# Mutating a minibinder against a Flavobacteriaceae dehydrogenase

Target dehydrogenase: MKTQFLTITLLFLSLSLSAQSEEEEIKQTLQNYIDGSSYNNQELIQSAFYKGADLFLSKKDQELWVLSPEEYANLFKNREQGKFNGRVGKILNVDYANNIASAKAEILIPKQNLKFIDIFLLKKLDGKWKIISKAATLITE

Starting minibinder: SLQRRIDELGDEFFEFAKEFAKLSDPDDEEDNRLVEQFGKLYTEFFELRKRALASDSEEEDAEIDSQLREVAARLRDLRRRFQEHKAQ

Folding the sequences together gives this model.
């Protein structure tokens, strides 16, 4: 009984630590995207994504504008890398099951009074969490 | 914990950013000065988050925590000054 109880307790603690580690890893991937886009860091942006991922965006007169991570990062190429550009982000939630996850973030550009909601799909690939898809929408006042 | 403090301070930065988005006037010189100070504090916070990620000692964690508290105090002072300016 005592040995069985100790074994079950250690297994439960191990599962708890693993679960918290997975959520923290997912948040780190999302934070790399947020920080990369706040400081014009093209490498950090791309590091958050699976190379074959799609970003489903919008622009004037185009309801669906699809970019690769590299194409998205190239939008920042003419800005001073490492300088804060005024974009501020917050992870609203993370949910995961095994090696897949979903997440939501809010992105503000205060000087332009712009607010976006980003929804992400992630997958653990080769031991690392990567964004495999992102959809974004502009929230009007 | 250190991660909890980082999360809480991140929320404070984000709430202040919402105030800027709602209330700042790009033609107001004081607003522009406060936005610049926000950006400098936000960068200090970003660097502290990177240090926290790389940290492997309780001594480094304590130093990072102390600096996060200082950033938080300066952020709250900055937010108060902005709110007072907009109330005039």
């Amino acid at each position: 009984m005592k040995t069985q109880f100790l074994t079950i307790t250690l297994l439960f603690l191990s599962l708890s630590l693993s679960a918290q580690s997975e959520e923290e890893e997912i948040k780190q991937t999302l934070q790399n995207y947020i920080d990369g886009s706040s400081y014009n860091n093209q490498e950090l942006i791309q590091s958050a994504f699976y190379k074959g991922a799609d970003l489903f965006l919008s622009k004037k007169d185009q309801e669906l504008w699809v970019l690769s991570p590299e194409e998205y990062a190239n939008l920042f190429k003419n800005r001073e890398q490492g300088k804060f550009n005024g974009r501020v982000g917050k992870i609203l939630n993370v949910d995961y099951a095994n090696n897949i996850a979903s997440a939501k973030a809010e992105i503000l550009i205060p000087k332009q009074n712009l607010k976006f909601i980003d929804i992400f799909l992630l997958k653990k690939l080769d031991g690392k969490w990567k964004i495999i898809s992102k959809a974004a929408t502009l929230i009007t006042e | 914990s250190l991660q909890r403090r980082i999360d809480e301070l991140g929320d404070e930065f984000f709430e202040f950013a919402k105030e800027f988005a709602k209330l700042s006037d790009p033609d107001d010189e004081e607003d522009n000065r406060l936005v610049e100070q926000f950006g400098k504090l936000y960068t200090e916070f970003f660097e502290l988050r990177k240090r926290a990620l790389a940290s492997d000692s309780e001594e480094e964690d304590a130093e990072i925590d102390s600096q996060l508290r200082e950033v938080a105090a300066r952020l709250r002072d900055l937010r108060r000054r902005f709110q007072e300016h907009k109330a005039q």

All structures and outcomes here are computed predictions, untested by experiment.

## Step 1

Problem: Binder Lys18 rests against target Leu108. What follows from mutating lysine 18 to tryptophan?

Solution: Predicted binding is greatly impaired, so the starting design remains the current lead. No reliable binding arrangement emerges, perhaps because the ring is too bulky.

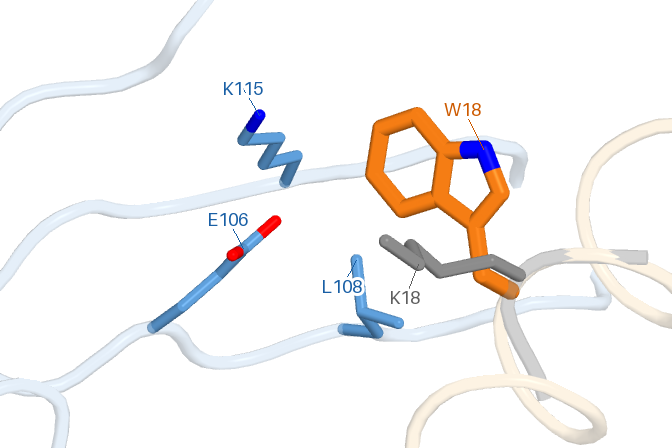
Lysine 18 to tryptophan overlaid on the earlier pose, with the old side chain gray, the new orange, and target Glu106, Leu108 and Lys115 blue. Only one of the repeated predictions is pictured each time, with dashes for its possible hydrogen bonds; the discussion ignores those that don't recur across predictions.

## Step 2

Problem: Binder Lys40, on helix 2, has no steady target partner. What does lysine 40 to glutamate do?

Solution: It is predicted to improve binding greatly, and this variant becomes the current lead. Glu40 also lacks a partner, so contacts do not explain the gain.

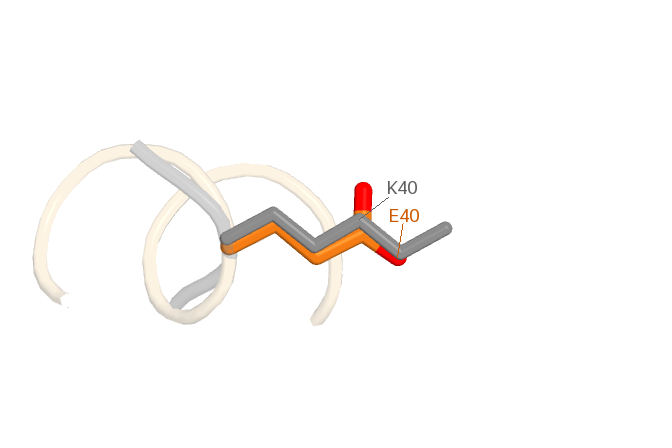
Lysine 40 to glutamate, with no target residue near enough to draw.

## Step 3

Problem: Binder Phe14, on helix 1, lies across target Val88, Gly89, Lys90, Glu106 and Leu108. How does phenylalanine 14 to lysine fare?

Solution: The modelled interface deteriorates sharply, and the lead stands. The binder finds no dependable placement; a flexible, charged chain probably cannot replace the ring's broad packing.

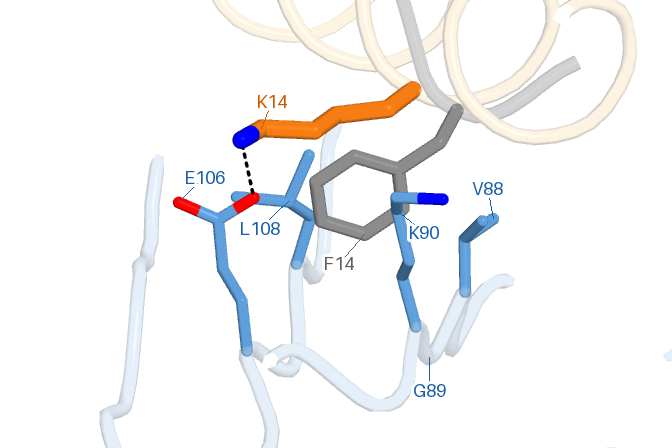
Phenylalanine 14 to lysine beside target Val88, Lys90, Glu106 and Leu108.

## Step 4

Problem: Binder Thr43 packs against and hydrogen-bonds to target Tyr39, while binder Arg49 salt-bridges target Asp35. What about threonine 43 to tyrosine with arginine 49 to asparagine?

Solution: A much weaker binder is expected, and neither mutation is kept. Tyr43 retains the packing and backbone hydrogen bond, but the side-chain bond disappears, as does the salt bridge from position 49. Either loss could matter.

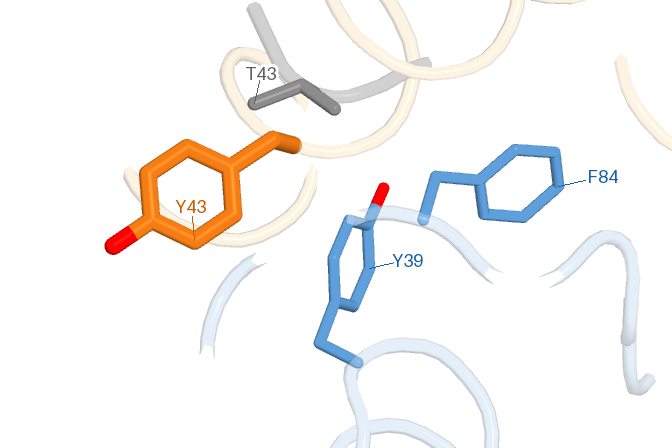
Threonine 43 to tyrosine near target Tyr39 and Phe84.

## Step 5

Problem: Binder Lys18 touches target Leu108; binder Lys22 has no lasting contact. What comes of lysine 18 to glutamine plus lysine 22 to isoleucine?

Solution: The pair is predicted to impair binding severely and is dropped. Contacts are unchanged, leaving the result unexplained.

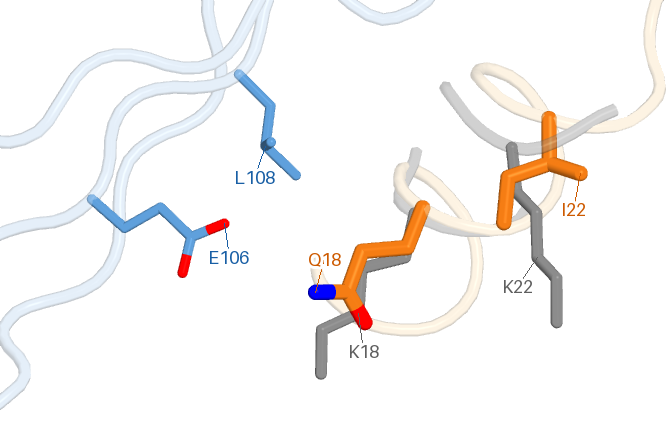
Lysine 18 to glutamine and lysine 22 to isoleucine, with target Glu106 and Leu108.

## Step 6

Problem: Binder Gly39 grazes target Phe84, and binder Thr43 hydrogen-bonds to target Tyr39. How do glycine 39 to glutamine and threonine 43 to tryptophan fare?

Solution: The modelled interface deteriorates greatly, so the lead holds. Both new side chains find contacts, but position 43 loses its hydrogen bonds and the binder shifts, separating its Tyr42 from target Phe84. Added bulk may displace the helix.

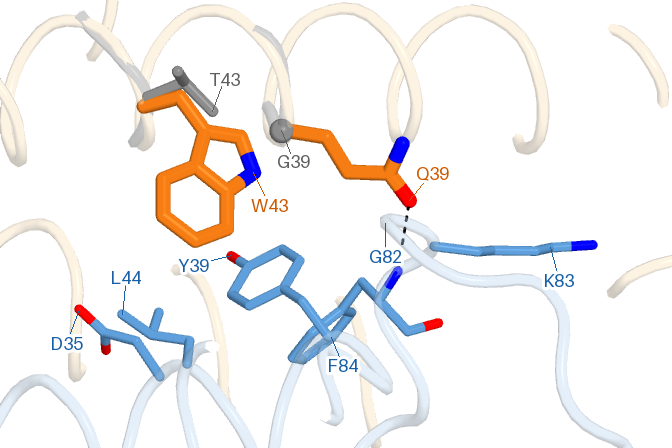
Glycine 39 to glutamine and threonine 43 to tryptophan near target Tyr39, Leu44 and Phe84, with the old binder overlaid on the new pose.

## Step 7

Problem: Binder Phe14 covers the target's strands, and binder Tyr42 meets target Phe84 and Val88. What about phenylalanine 14 to leucine with tyrosine 42 to leucine?

Solution: Far weaker binding is expected, and both are discarded. No convincing placement remains, suggesting that hydrophobicity alone is insufficient at one or both positions.

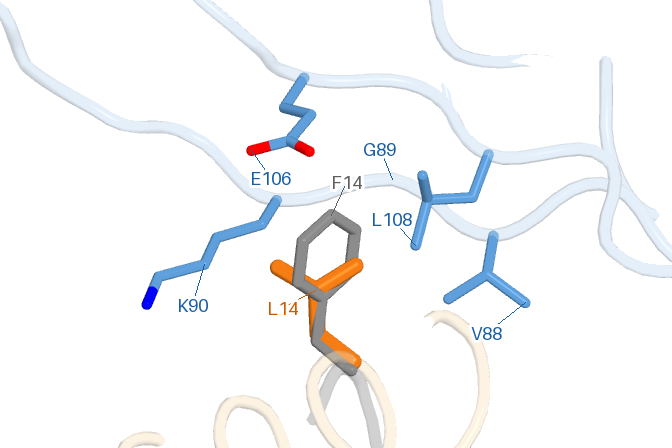
Phenylalanine 14 to leucine overlaid on the earlier pose, beside target Val88, Lys90 and Leu108.

## Step 8

Problem: Binder Gly39 only brushes target Phe84. What does glycine 39 to valine do?

Solution: It is predicted to impair binding greatly and is not kept. Val39 packs against Phe84, but binder Phe38 loses target Phe84 and Val88, and binder Thr43 loses its backbone hydrogen bond. Glycine probably permits a closer approach.

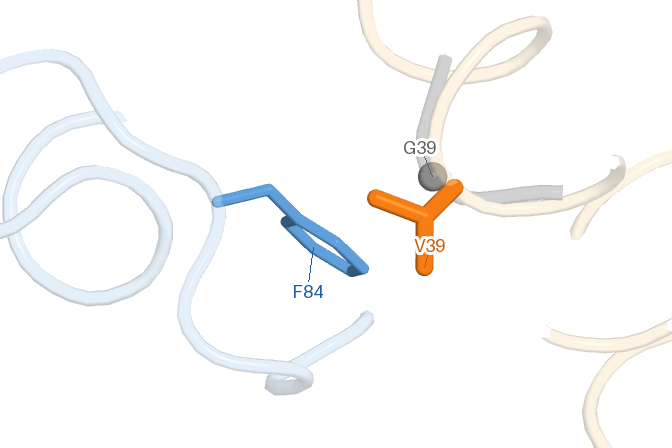
Glycine 39 to valine beside target Phe84.

## Step 9

Problem: Binder Gly39 skims target Phe84, while binder Phe46 leans on target Asp35 and Tyr39. What follows from glycine 39 to serine plus phenylalanine 46 to isoleucine?

Solution: The modelled interface deteriorates sharply, leaving the lead in place. Ser39 meets Phe84, but Ile46 misses Asp35, and binder Thr43 loses its backbone hydrogen bond. Either mutation could be responsible.

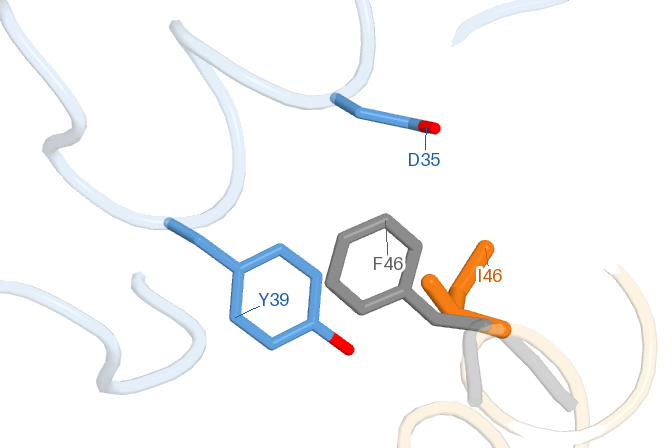
Phenylalanine 46 to isoleucine near target Asp35 and Tyr39.

## Step 10

Problem: Binder Phe46 contacts target Asp35 and Tyr39. How does phenylalanine 46 to arginine fare?

Solution: This variant is expected to be a much weaker binder and is set aside. Arg46 keeps both partners and salt-bridges Asp35, yet binder Thr43 loses its backbone hydrogen bond. The ring may seat this helix better.

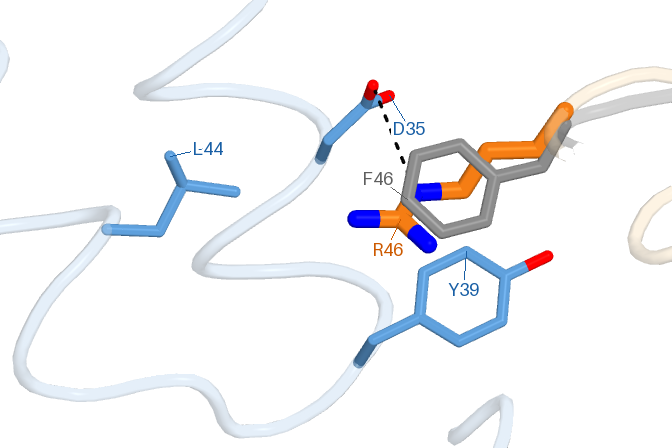
Phenylalanine 46 to arginine with target Asp35, Tyr39 and Leu44.

## Step 11

Problem: Binder Ala21 touches target Pro110. What does alanine 21 to isoleucine change?

Solution: Predicted binding is about the same, so alanine stays. Ile21 additionally reaches target Leu108 and Asn113, while binder Ala17 loses target Val88. Gains and losses may cancel.

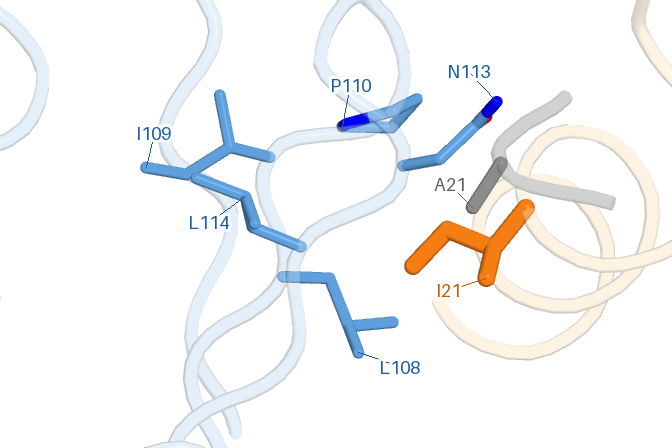
Alanine 21 to isoleucine beside target Leu108, Pro110 and Asn113.

## Step 12

Problem: Binder Phe14 sits on the target's strands, and binder Phe20 grazes target Pro110. What about phenylalanine 14 to asparagine with phenylalanine 20 to aspartate?

Solution: The pair is predicted to impair binding severely and is rejected. Placement becomes uncertain, plausibly through losing Phe14, though Asp20 may contribute.

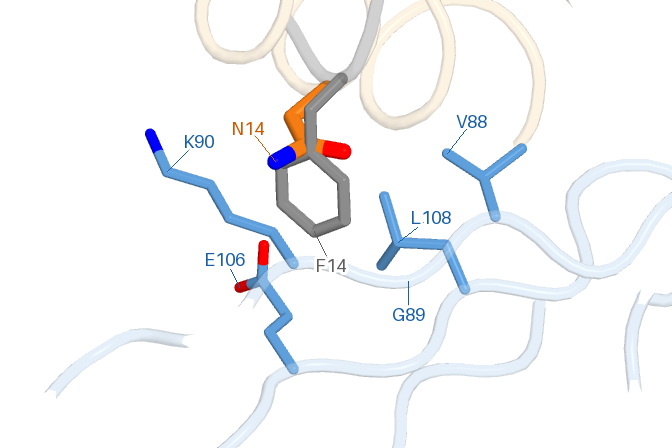
Phenylalanine 14 to asparagine near target Val88, Lys90 and Leu108.

## Step 13

Problem: Binder Phe14 packs against a target patch containing Lys90 and Glu106. What comes of phenylalanine 14 to glutamate?

Solution: The modelled interface deteriorates greatly, and phenylalanine stays. As with lysine, no trustworthy arrangement appears, suggesting that this patch needs packing more than either charge.

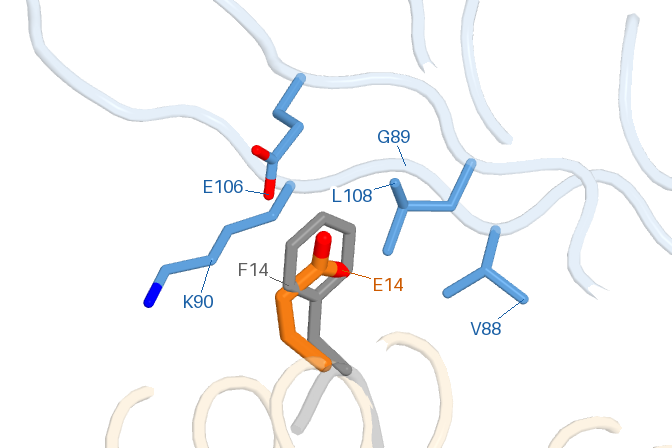
Phenylalanine 14 to glutamate beside target Lys90, Glu106 and Leu108.

## Step 14

Problem: Binder Lys18 touches target Leu108, and binder Arg49 pairs with target Asp35. How do lysine 18 to arginine and arginine 49 to methionine fare?

Solution: Much weaker binding is expected, so neither is retained. Arg18 gains a salt bridge to target Glu106, but Met49 loses its partner and helix 1 contacts rearrange. The new bridge apparently cannot compensate.

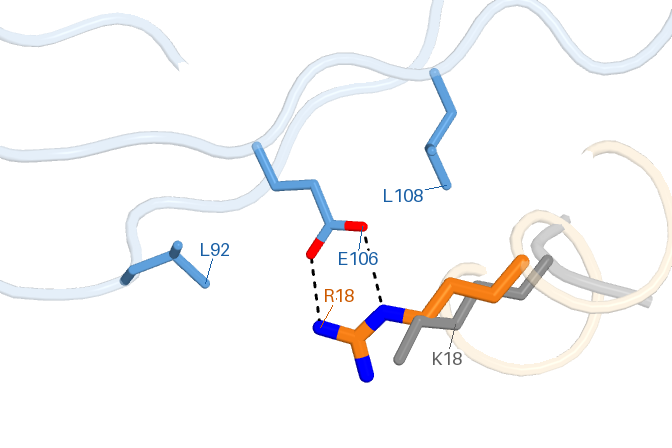
Lysine 18 to arginine with target Leu92, Glu106 and Leu108.

## Step 15

Problem: Binder Lys18 and Leu53 rest on target Leu108 and Gln28, respectively. What follows from lysine 18 to methionine plus leucine 53 to glutamate?

Solution: The combination is predicted to impair binding and is dropped. Met18 keeps Leu108, but Glu53 scarcely reaches Gln28, and binder Phe38 loses target Phe84. Reduced packing may be the cause.

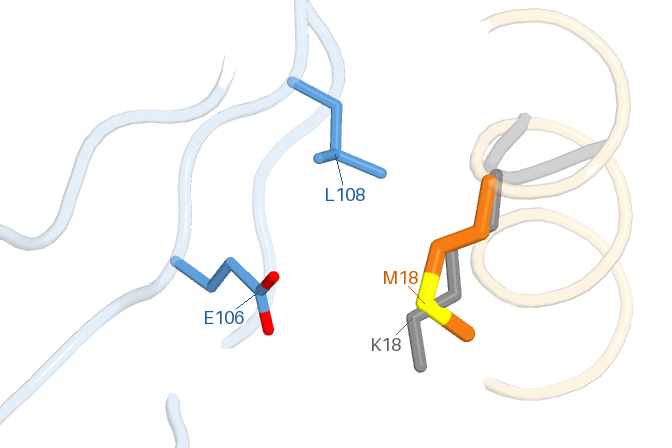
Lysine 18 to methionine near target Glu106 and Leu108.

## Step 16

Problem: Binder Phe14 spans the target's strands, and binder Gly39 brushes target Phe84. What about phenylalanine 14 to glutamine with glycine 39 to tyrosine?

Solution: The modelled interface deteriorates severely, and the lead stands. Gln14 hydrogen-bonds to target Glu106 but loses Val88 and Gly89. The new tyrosine reaches target Phe84, which binder Phe38 loses. The added contacts probably cannot replace the original fit.

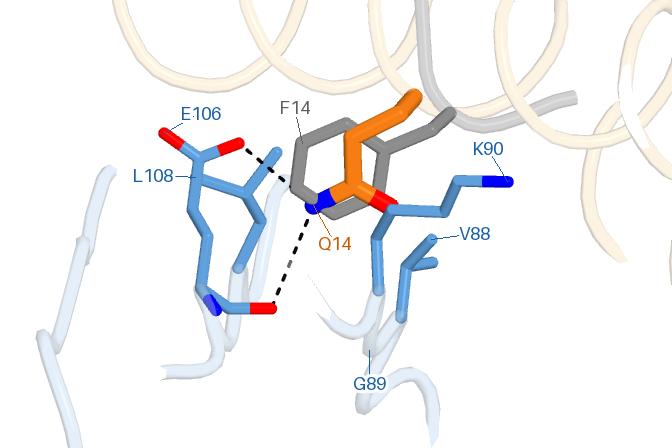
Phenylalanine 14 to glutamine beside target Val88, Gly89 and Glu106.

## Step 17

Problem: Binder Lys18 lies against target Leu108. What does lysine 18 to glutamate do?

Solution: Expected binding is essentially unchanged, and lysine stays. Glu18 still touches Leu108 despite the like charge of nearby target Glu106, suggesting that charge matters little here.

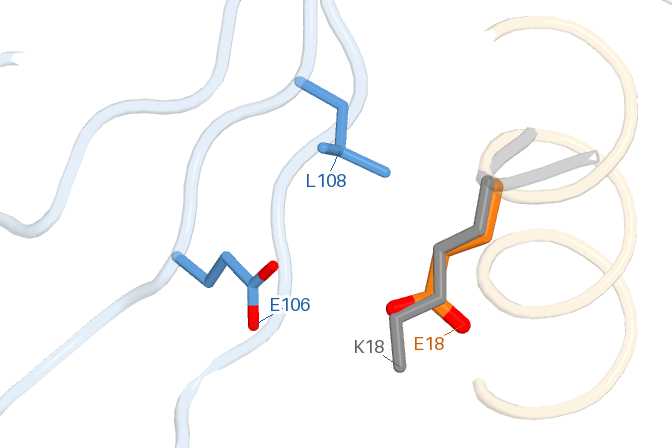
Lysine 18 to glutamate with target Glu106 and Leu108.

## Step 18

Problem: Binder Phe20 skims target Pro110, and binder Val35 touches target Lys111. How do phenylalanine 20 to leucine and valine 35 to phenylalanine fare?

Solution: A stronger binder is expected, and it becomes the current lead. Leu20 stays peripheral, while Phe35 reaches target Phe84, Gly86, Pro110 and Lys111. That broader packing may help, although neither mutation is tested alone.

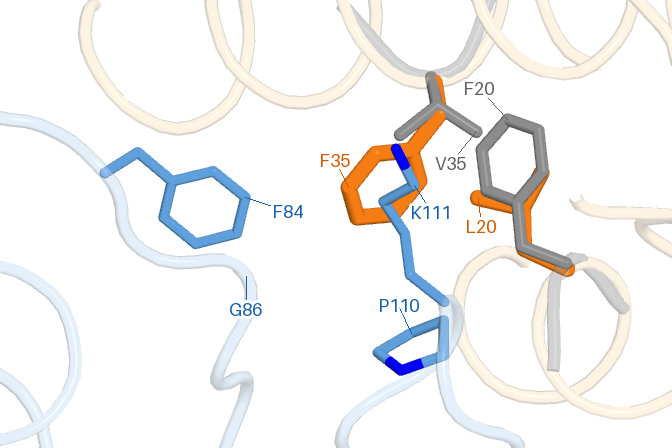
Phenylalanine 20 to leucine and valine 35 to phenylalanine, with target Phe84, Gly86, Pro110 and Lys111.

## What this target wants

The best design carries Leu20, Phe35 and Glu40. Its interface is confidently modelled, and it is predicted to bind far better than the start.

Final sequence: SLQRRIDELGDEFFEFAKELAKLSDPDDEEDNRLFEQFGELYTEFFELRKRALASDSEEEDAEIDSQLREVAARLRDLRRRFQEHKAQ

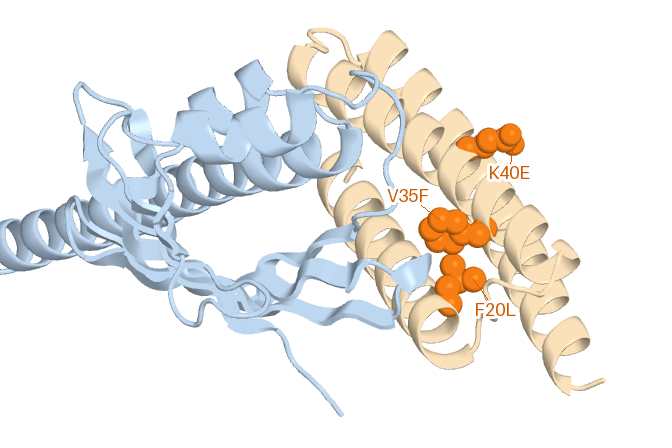
The final complex, with the target pale blue, the binder pale orange and the mutated side chains as orange spheres.

On binder helix 1, the predictions favor the aromatic Phe14 across the target's strands. Position 18 tolerates either charge but not tryptophan, and position 21 accepts alanine or isoleucine.

On helix 2, they favor aromatic rings at 35, 38 and 42 around target Phe84, with glycine at 39 leaving room. Target Tyr39 is best served by binder Thr43's hydrogen bonds and Phe46's ring. Binder Arg49 pairing with target Asp35 and binder Leu53 against target Gln28 also look useful, though their evidence, like that for Leu20 and Phe35, comes from paired mutations. Glutamate is favored at 40 despite lacking steady contact.

The predictions argue against charged or polar replacements for binder Phe14, larger residues at binder position 39, and new salt bridges gained at the cost of existing packing or hydrogen bonds.